# Designing a minibinder for a sunflower pentapeptide protein

The target is the Pentapeptide protein of Helianthus annuus, or possibly one domain of it.

Target sequence: MLAAMFSGRHTLCKDSEKCLKGVDFSFASLRKVIFSGANLHHAQFQGADAENTNFQNATLTGCEFTKANLRGALLAGANLRNANLHCSQLCNVDLRSARLEGAKMRKANLKGANLQRACLVGVDLTDTVSNFDS

Starting binder sequence: DEEEEFFENFFSLLSIIVKVGENNFKEILELIRKGPDDPDARKEAEEKMKRFVRILARLFEQMDEMVEDFIKSFQ

Computed backbone of the complex, before any changes:
């Protein structure tokens, strides 16, 4: 197979990680899918239904989650740096120890979210809904 | 252990393919059942089917690449 010829065209997995870089899951139903530990760098999830999806310890840097349903998703330890979470549904998500530096979360619904030990440096939280706002 | 890691990654990707397939195929069937004479439901079902096929194709491509990379690691 011509794996070396495809390395620049498709984001190839390294042996040590599940590689789904750049995959377009927009508007797909991903309920309860297990992406734990996956490399999803720049994957697209716009409008996706990711309710109760497992993203624990996944690499989600630069992902597009605009208007995604992430209700109850498991994001503990996930790398969400510079992810776009505008208008996403994040009710009851587990974001413990998640890295969210530079993430865009404008109008996101964070009610019931667990952000213990999450890094929020530079996060845009404009117009968010959360328990700690009340 | 590279072999154990490959099998873990392979079956993880397979489980993703199966679950995504199950979820999206069920939704498409629900649209077909709701409105055999409903043009809006029929149009939505067609669009979801196109996305569904494209997503599965990309996932199977990744599975193929994973297998090929593993086979090369024996060389």
């Amino acid at each position: 197979m011509l794996a070396a010829m495809f390395s620049g065209r498709h984001t190839l997995c390294k042996d040590s990680e599940k590689c789904l870089k750049g995959v377009d899951f927009s508007f797909a139903s991903l309920r309860k899918v297990i992406f734990s530990g996956a490399n999803l760098h720049h994957a697209q999830f716009q409008g996706a239904d990711a309710e109760n999806t497992n993203f624990q310890n996944a690499t989600l840097t630069g992902c597009e989650f605009t208007k995604a349903n992430l209700r109850g998703a498991l994001l503990a330890g996930a790398n969400l740096r510079n992810a776009n979470l505008h208008c996403s549904q994040l009710c009851n998500v587990d974001l413990r120890s998640a890295r969210l530096e530079g993430a865009k979360m404008r109008k996101a619904n964070l009610k019931g979210a667990n952000l213990q030990r999450a890094c929020l440096v530079g996060v845009d939280l404009t117009d968010t809904v959360s328990n700690f706002d009340s | 252990d590279e072999e154990e890691e490959f099998f873990e990654n392979f079956f993880s990707l397979l489980s993703i393919i199966v679950k995504v397939g199950e979820n999206n195929f069920k939704e498409i069937l629900e649209l077909i059942r709701k409105g055999p004479d409903d043009p809006d439901a029929r149009k939505e079902a067609e669009e979801k089917m196109k996305r569904f096929v494209r997503i599965l194709a990309r996932l199977f491509e990744q599975m193929d690449e994973m297998v090929e990379d593993f086979i090369k690691s024996f060389q």

All structures and binding effects here are computed rather than measured, so they may be mistaken.

1. What do E5R, N9L, N24F and E27D do to the binder's first helix? Result: the modelled interface improves. Asn9 only grazed the target, whereas Leu9 rests against its Glu17 and Lys18, plausibly using the greasy stems of those side chains. Arg5 meets target Ser16 as Glu5 did, and Phe24 gives up a hydrogen bond to the backbone of target Ser29. The shorter Asp27 keeps the hydrogen bond to Ser29 and the salt bridge with target Arg31, without Glu27's closeness to the like-charged target Asp49. The four mutations share the credit and become the running best.

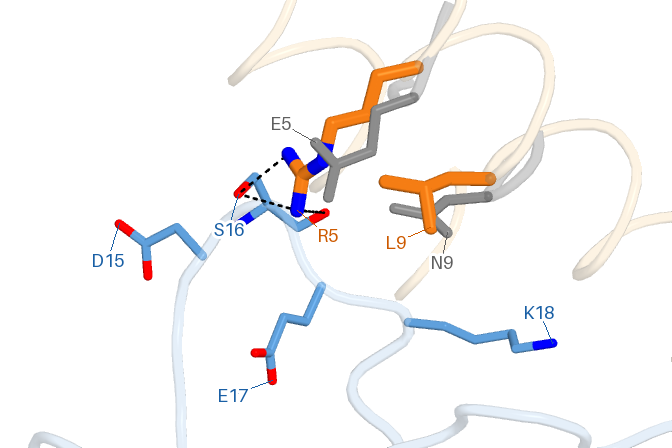
N9L and E5R beside target Asp15, Ser16, Glu17 and Lys18, with old side chains in gray, new ones in orange and target residues in blue. Only one of the repeated predictions is pictured each time, with dashes for its possible hydrogen bonds; the description keeps to bonds found in a majority of the models.

2. How does the binder respond to L13I, N23Y, K26M and Q62S? Result: it is expected to be a much weaker binder. No reliable bound arrangement emerges, so the new contacts are unknown. Of the residues replaced, Asn23 was the most involved, hydrogen bonding to the backbone of target Ser29 and Arg31. That makes N23Y a suspect, though it is not tested alone.

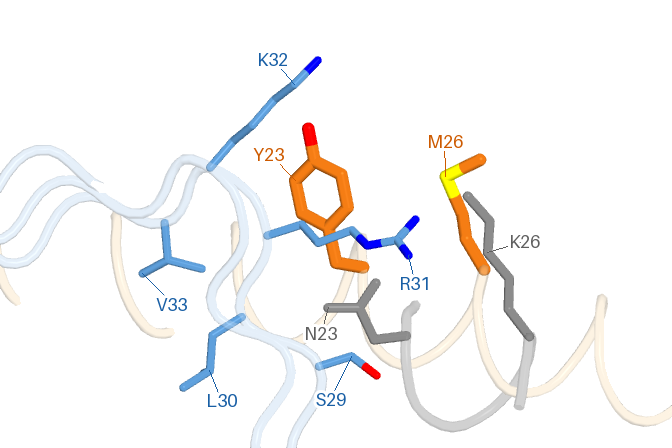
N23Y and K26M with target Ser29, Leu30, Arg31, Lys32 and Val33.

3. What comes of L9F with L13I? Result: predicted binding is essentially unchanged. The larger Phe9 spreads along the target from Asp15 to Lys18, and Ile13 settles against target Lys18 and Leu20. Elsewhere, binder Arg51 gains a hydrogen bond to the backbone of target Phe27, while binder Ser12 loses one to Lys18. Touching more of the target brings no clear benefit here, and neither mutation is kept.

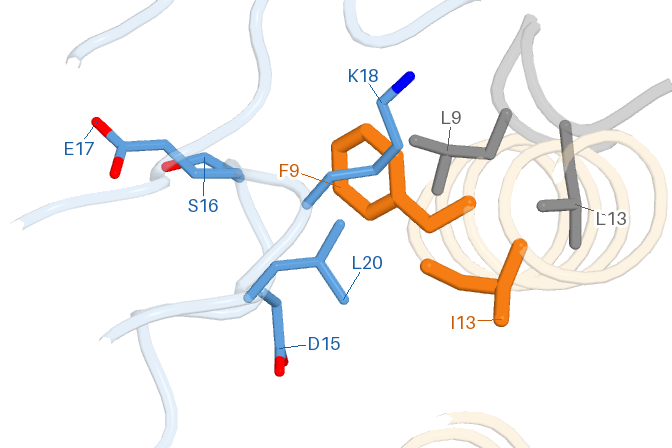
L9F and L13I with target Asp15, Ser16, Glu17, Lys18 and Leu20.

4. What about S12F in the first helix and D69N in the second? Result: the pair is predicted to boost binding. Ser12 reached only target Lys18, to which it hydrogen bonded. Phe12 trades that bond for packing against Lys18, Leu20, Phe35 and Ala38, a largely hydrophobic patch well suited to an aromatic ring. Residue 69 has no lasting contact before or after, so Phe12 is the likelier source of the gain. Both mutations join the running best.

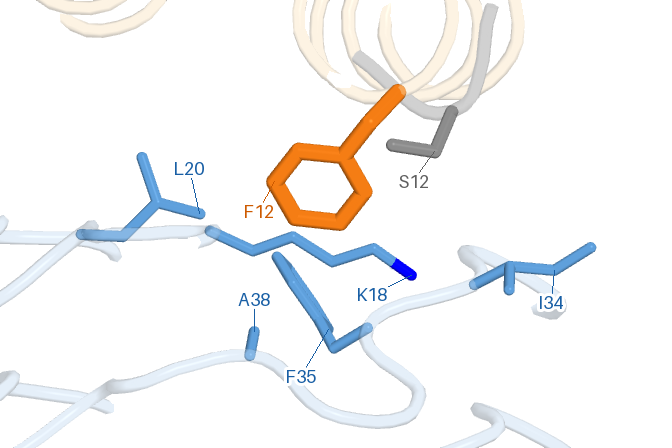
S12F with target Lys18, Leu20, Ile34, Phe35 and Ala38.

5. What happens with R5K and N23M? Result: the modelled interface deteriorates sharply, leaving no dependable placement for the binder. Arg5 only brushed target Ser16, and lysine preserves its charge. Methionine, however, has no amide with which to reproduce Asn23's hydrogen bonds to the backbone of target Ser29 and Arg31. Suspicion again falls on position 23, though R5K is not cleared.

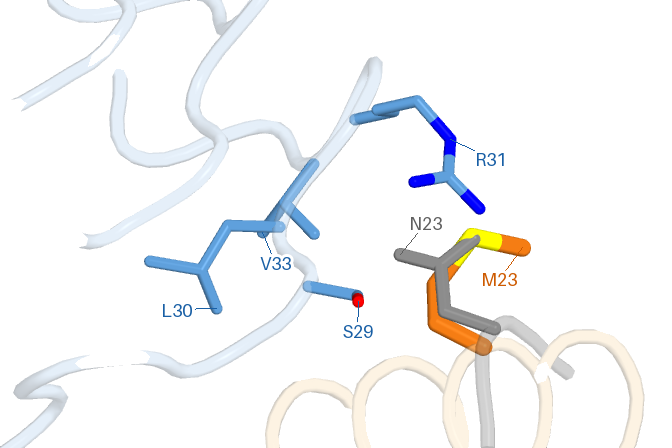
N23M with target Ser29, Leu30, Arg31 and Val33.

6. And if R5K is paired with D27F? Result: this combination is computed to be highly unfavorable. Neither new side chain stays in touch with the target. Little contact is lost at position 5, but Phe27 forfeits both the hydrogen bond to target Ser29 and the salt bridge with target Arg31. A nonpolar ring can replace neither, which probably accounts for much of the drop.

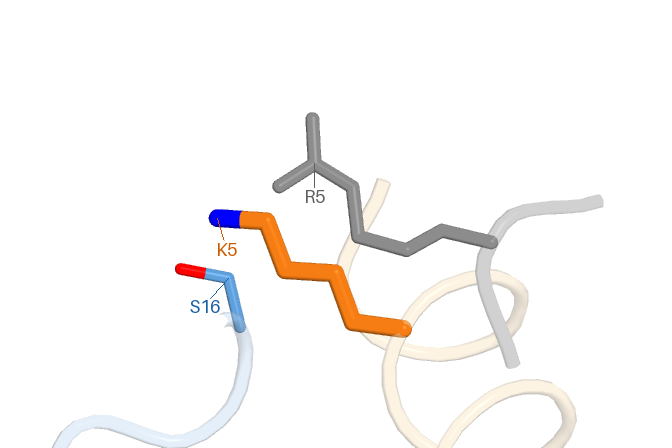
R5K beside target Ser16.

7. How do R54L and L59A affect the second helix? Result: predicted binding is greatly reduced. Arg54 formed a salt bridge with target Asp24 and hydrogen bonds to the backbone of Asp24 and Ser26, all of which Leu54 lacks. Ala59 loses Leu59's faint contact with target Leu20, and the binder shifts on the target. The lost polar contacts could be responsible, as could poorer packing around the small alanine.

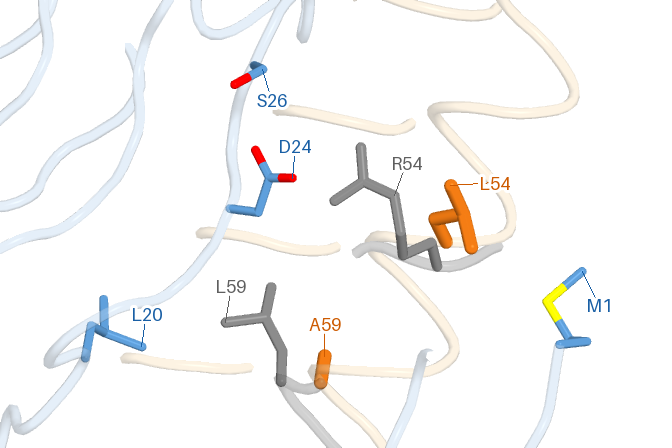
R54L and L59A with target Met1, Leu20, Asp24 and Ser26.

8. What is the effect of F12T, L59M, Q62P and N69T? Result: the mutant is expected to bind far more weakly. Thr12 loses all of Phe12's packing on the hydrophobic patch, and proline at 62 is liable to disturb the second helix. Met59 does reach target Phe25, while Thr69 stays clear of the target. The binder moves, with its Leu9 leaving target Lys18 and its Arg58 leaving target Val23. The missing ring and the proline are both plausible causes.

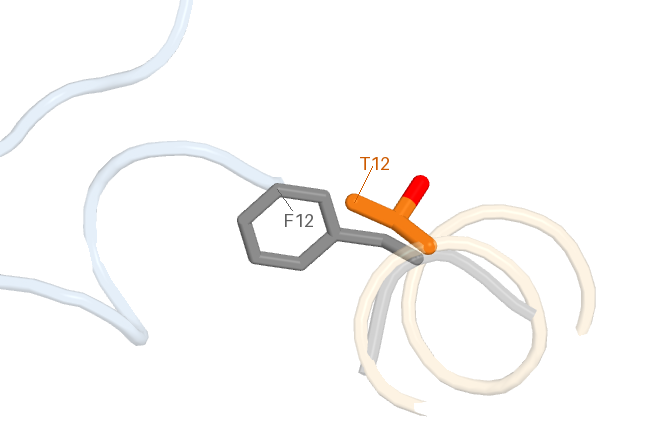
F12T, with the old binder laid onto the new pose and no target residue near enough to draw.

9. How does L13I fare alongside D27Q? Result: the pair is predicted to diminish binding severely. Ile13 packs on target Leu20, but the neutral Gln27 merely skims target Ser29, losing that hydrogen bond and the salt bridge with target Arg31. Binder Asn23 also stops packing on Arg31. Since L13I was tolerated in mutant 3, D27Q is the likelier cause, suggesting that polarity without a negative charge is not enough here.

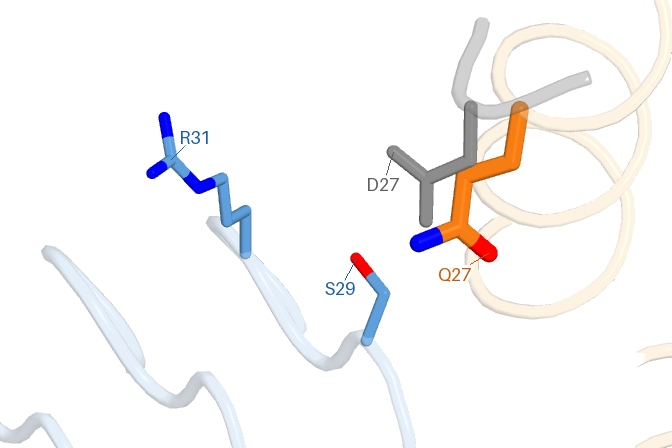
D27Q with target Ser29 and Arg31.

10. What follows from F12Y and V20R? Result: the modelled interface deteriorates badly, and the binder has no trustworthy position on the target. Val20 sat in light contact with target Ser29, Leu30 and Val33, where a long, charged arginine may not fit. Tyr12 brings a hydroxyl to the hydrophobic patch. With no new contacts to inspect, both explanations are conjecture.

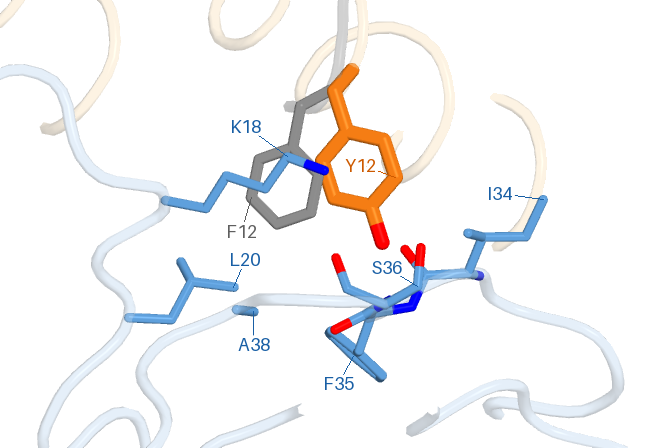
F12Y, with the mutant laid onto the earlier design's pose, beside target Lys18, Leu20, Ile34, Phe35, Ser36 and Ala38.

11. What do L13Y and Q62E bring? Result: this is expected to be a stronger binder. Leu13 hardly reached target Leu20, whereas Tyr13 packs against it and hydrogen bonds to the backbone of target Cys19. A ring tipped with a hydroxyl can serve both neighbors, which probably explains the gain, as Glu62 only grazes Cys19. Binder Arg58 also gains a hydrogen bond to the backbone of target Lys21, while binder Ile55 leaves target Ala28. Both mutations enter the running best.

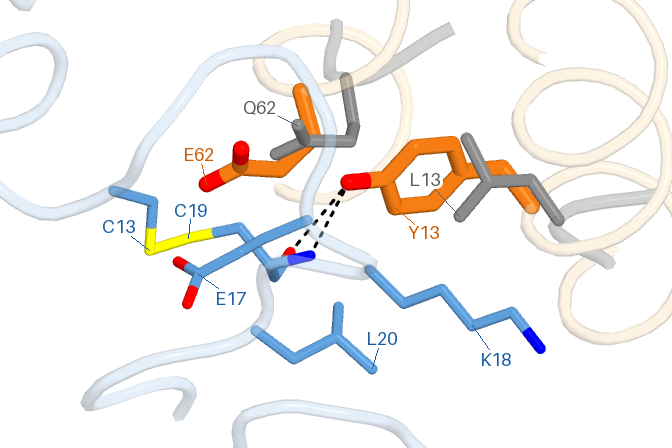
L13Y and Q62E with target Cys13, Glu17, Lys18, Cys19 and Leu20.

12. What does F12Y do in the company of K19Q? Result: predicted binding is reduced. Tyr12 keeps target Lys18 and Phe35 and hydrogen bonds to the Phe35 backbone, but no longer packs on Leu20 or Ala38. Gln19 holds target Val33 and bonds to the backbone of target Ile34, but lets go of Lys32. The new hydrogen bonds apparently fail to repay the lost packing. The milder drop than in mutant 10 hints that V20R added harm there.

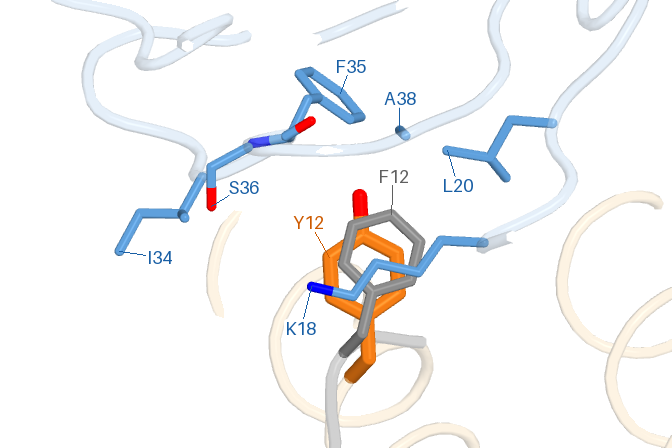
F12Y with target Lys18, Leu20, Ile34, Phe35, Ser36 and Ala38.

13. Do K19R and D64T make a difference? Result: the modelled interface is about as good as before. Arg19 lies against target Lys32 and Val33 just as Lys19 did, consistent with either long side chain serving there. Residue 64 is away from the target in both forms. Binder Arg5 and Leu9 slip off target Ser16 at no evident cost, and the running best stays as it is.

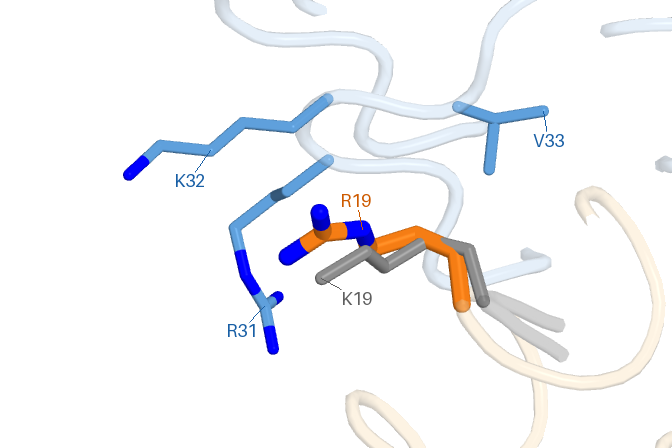
K19R with target Arg31, Lys32 and Val33.

14. Where do F12E, D27Y, R54H and N69D lead? Result: together they are computed to be very unfavorable. Glu12 makes a salt bridge with target Lys18 but abandons Leu20, Phe35 and Ala38. Tyr27 loses the bonds to target Ser29 and Arg31, His54 touches target Asp24 without the former backbone hydrogen bond, and Asp69 leaves target Asp15. Binder Arg51 finds a salt bridge with Asp24, but the new charge pairs seem a poor exchange for what positions 12 and 27 supplied.

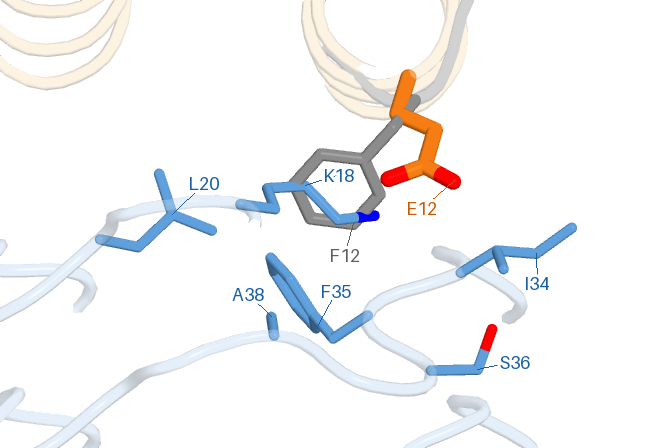
F12E with target Lys18, Leu20, Ile34, Phe35, Ser36 and Ala38.

15. What happens under K19I, D27L, R54K and E61D? Result: predicted binding falls steeply. Ile19 retains target Val33 but not Lys32. Leu27 loses target Ser29 and Arg31, Lys54 loses target Asp24, and the shortened Asp61 no longer reaches target Phe6. The binder shifts, gaining some packing through its Arg51 and Phe52 while its Ile16 leaves Val33. Blame cannot be assigned cleanly, but removing the acid at 27 again accompanies a large drop.

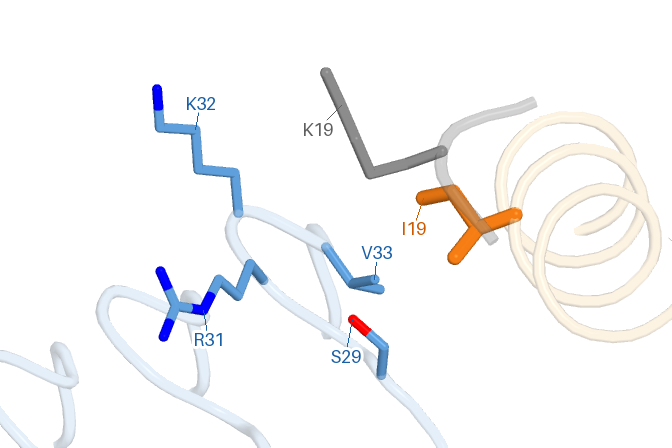
K19I with target Ser29, Arg31, Lys32 and Val33.

16. How do L9N and N23Y play out? Result: they are predicted to diminish binding greatly. Asn9, the starting residue, makes only glancing contact where Leu9 packed on target Ser16 and Lys18. Tyr23 still lies against target Ser29 and Arg31, but keeps the backbone hydrogen bond only to Arg31. Binder Asp27 also loses its salt bridge with Arg31, so the bulky ring may be upsetting the neighboring polar contacts.

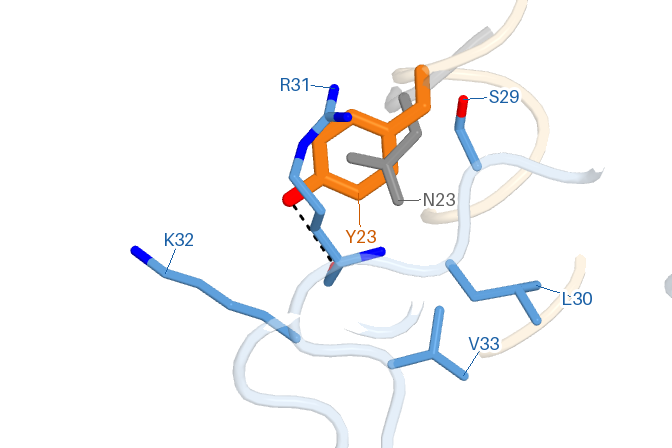
N23Y with target Ser29, Leu30, Arg31, Lys32 and Val33.

17. What is the effect of R54K with E65L? Result: predicted binding holds roughly level. Lys54 drops Arg54's hydrogen bond to the backbone of target Asp24, and residue 65 has no persistent contact either way. That bond therefore looks dispensable, and the declines in mutants 7, 14 and 15 probably involve more than its loss. Neither mutation is carried forward.

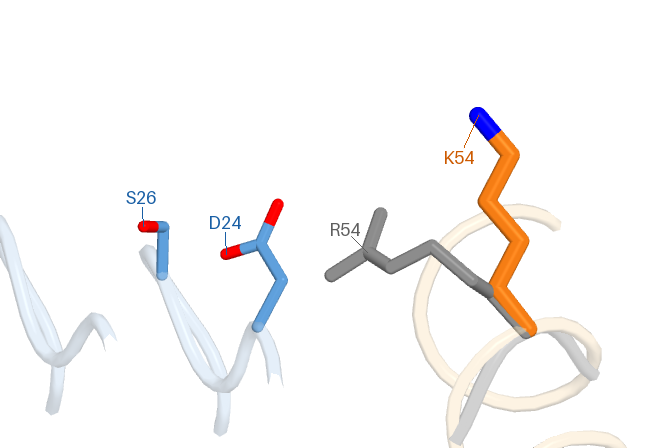
R54K with target Asp24 and Ser26.

The best design overall is mutant 11, which carries E5R, N9L, S12F, L13Y, N24F, E27D, Q62E and D69N. It is expected to be a far stronger binder than the starting design, and its interface is modelled with confidence.

Final binder sequence: DEEERFFELFFFYLSIIVKVGENFFKDILELIRKGPDDPDARKEAEEKMKRFVRILARLFEEMDEMVENFIKSFQ

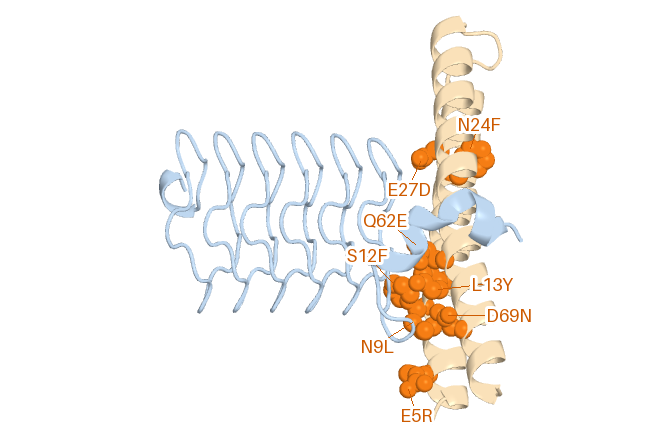
The whole final complex, with the target in pale blue, the binder in pale orange and side chains that differ from the start as orange spheres.

So what does this target want? The predictions favor a first helix that combines hydrophobic packing with precise polar contacts. On the packing side, that means phenylalanine at 12 against target Lys18, Leu20, Phe35 and Ala38, and tyrosine at 13 reaching Leu20 and the Cys19 backbone. Leucine or phenylalanine suits 9, Ile16 covers target Val33 and Phe35, and lysine or arginine suits 19. On the polar side, they favor asparagine at 23 for the backbone of target Ser29 and Arg31, and an acid at 27 for Ser29 and the charge of Arg31. In the second helix, Arg51, Ile55, Arg58 and Glu61 rest on target Phe27, Phe25, Val23 and Phe6 respectively, while 54 accepts either arginine or lysine.

The predictions argue against threonine, glutamate or even tyrosine at 12, bulkier replacements for Asn23, and any uncharged residue at 27. More tentatively, they disfavor arginine at 20, alanine at 59 and proline at 62. These lessons are inferred from mutations made in combination, but they consistently favor keeping the Phe12 packing and the Asn23 and Asp27 bonds over trading them for new contacts elsewhere.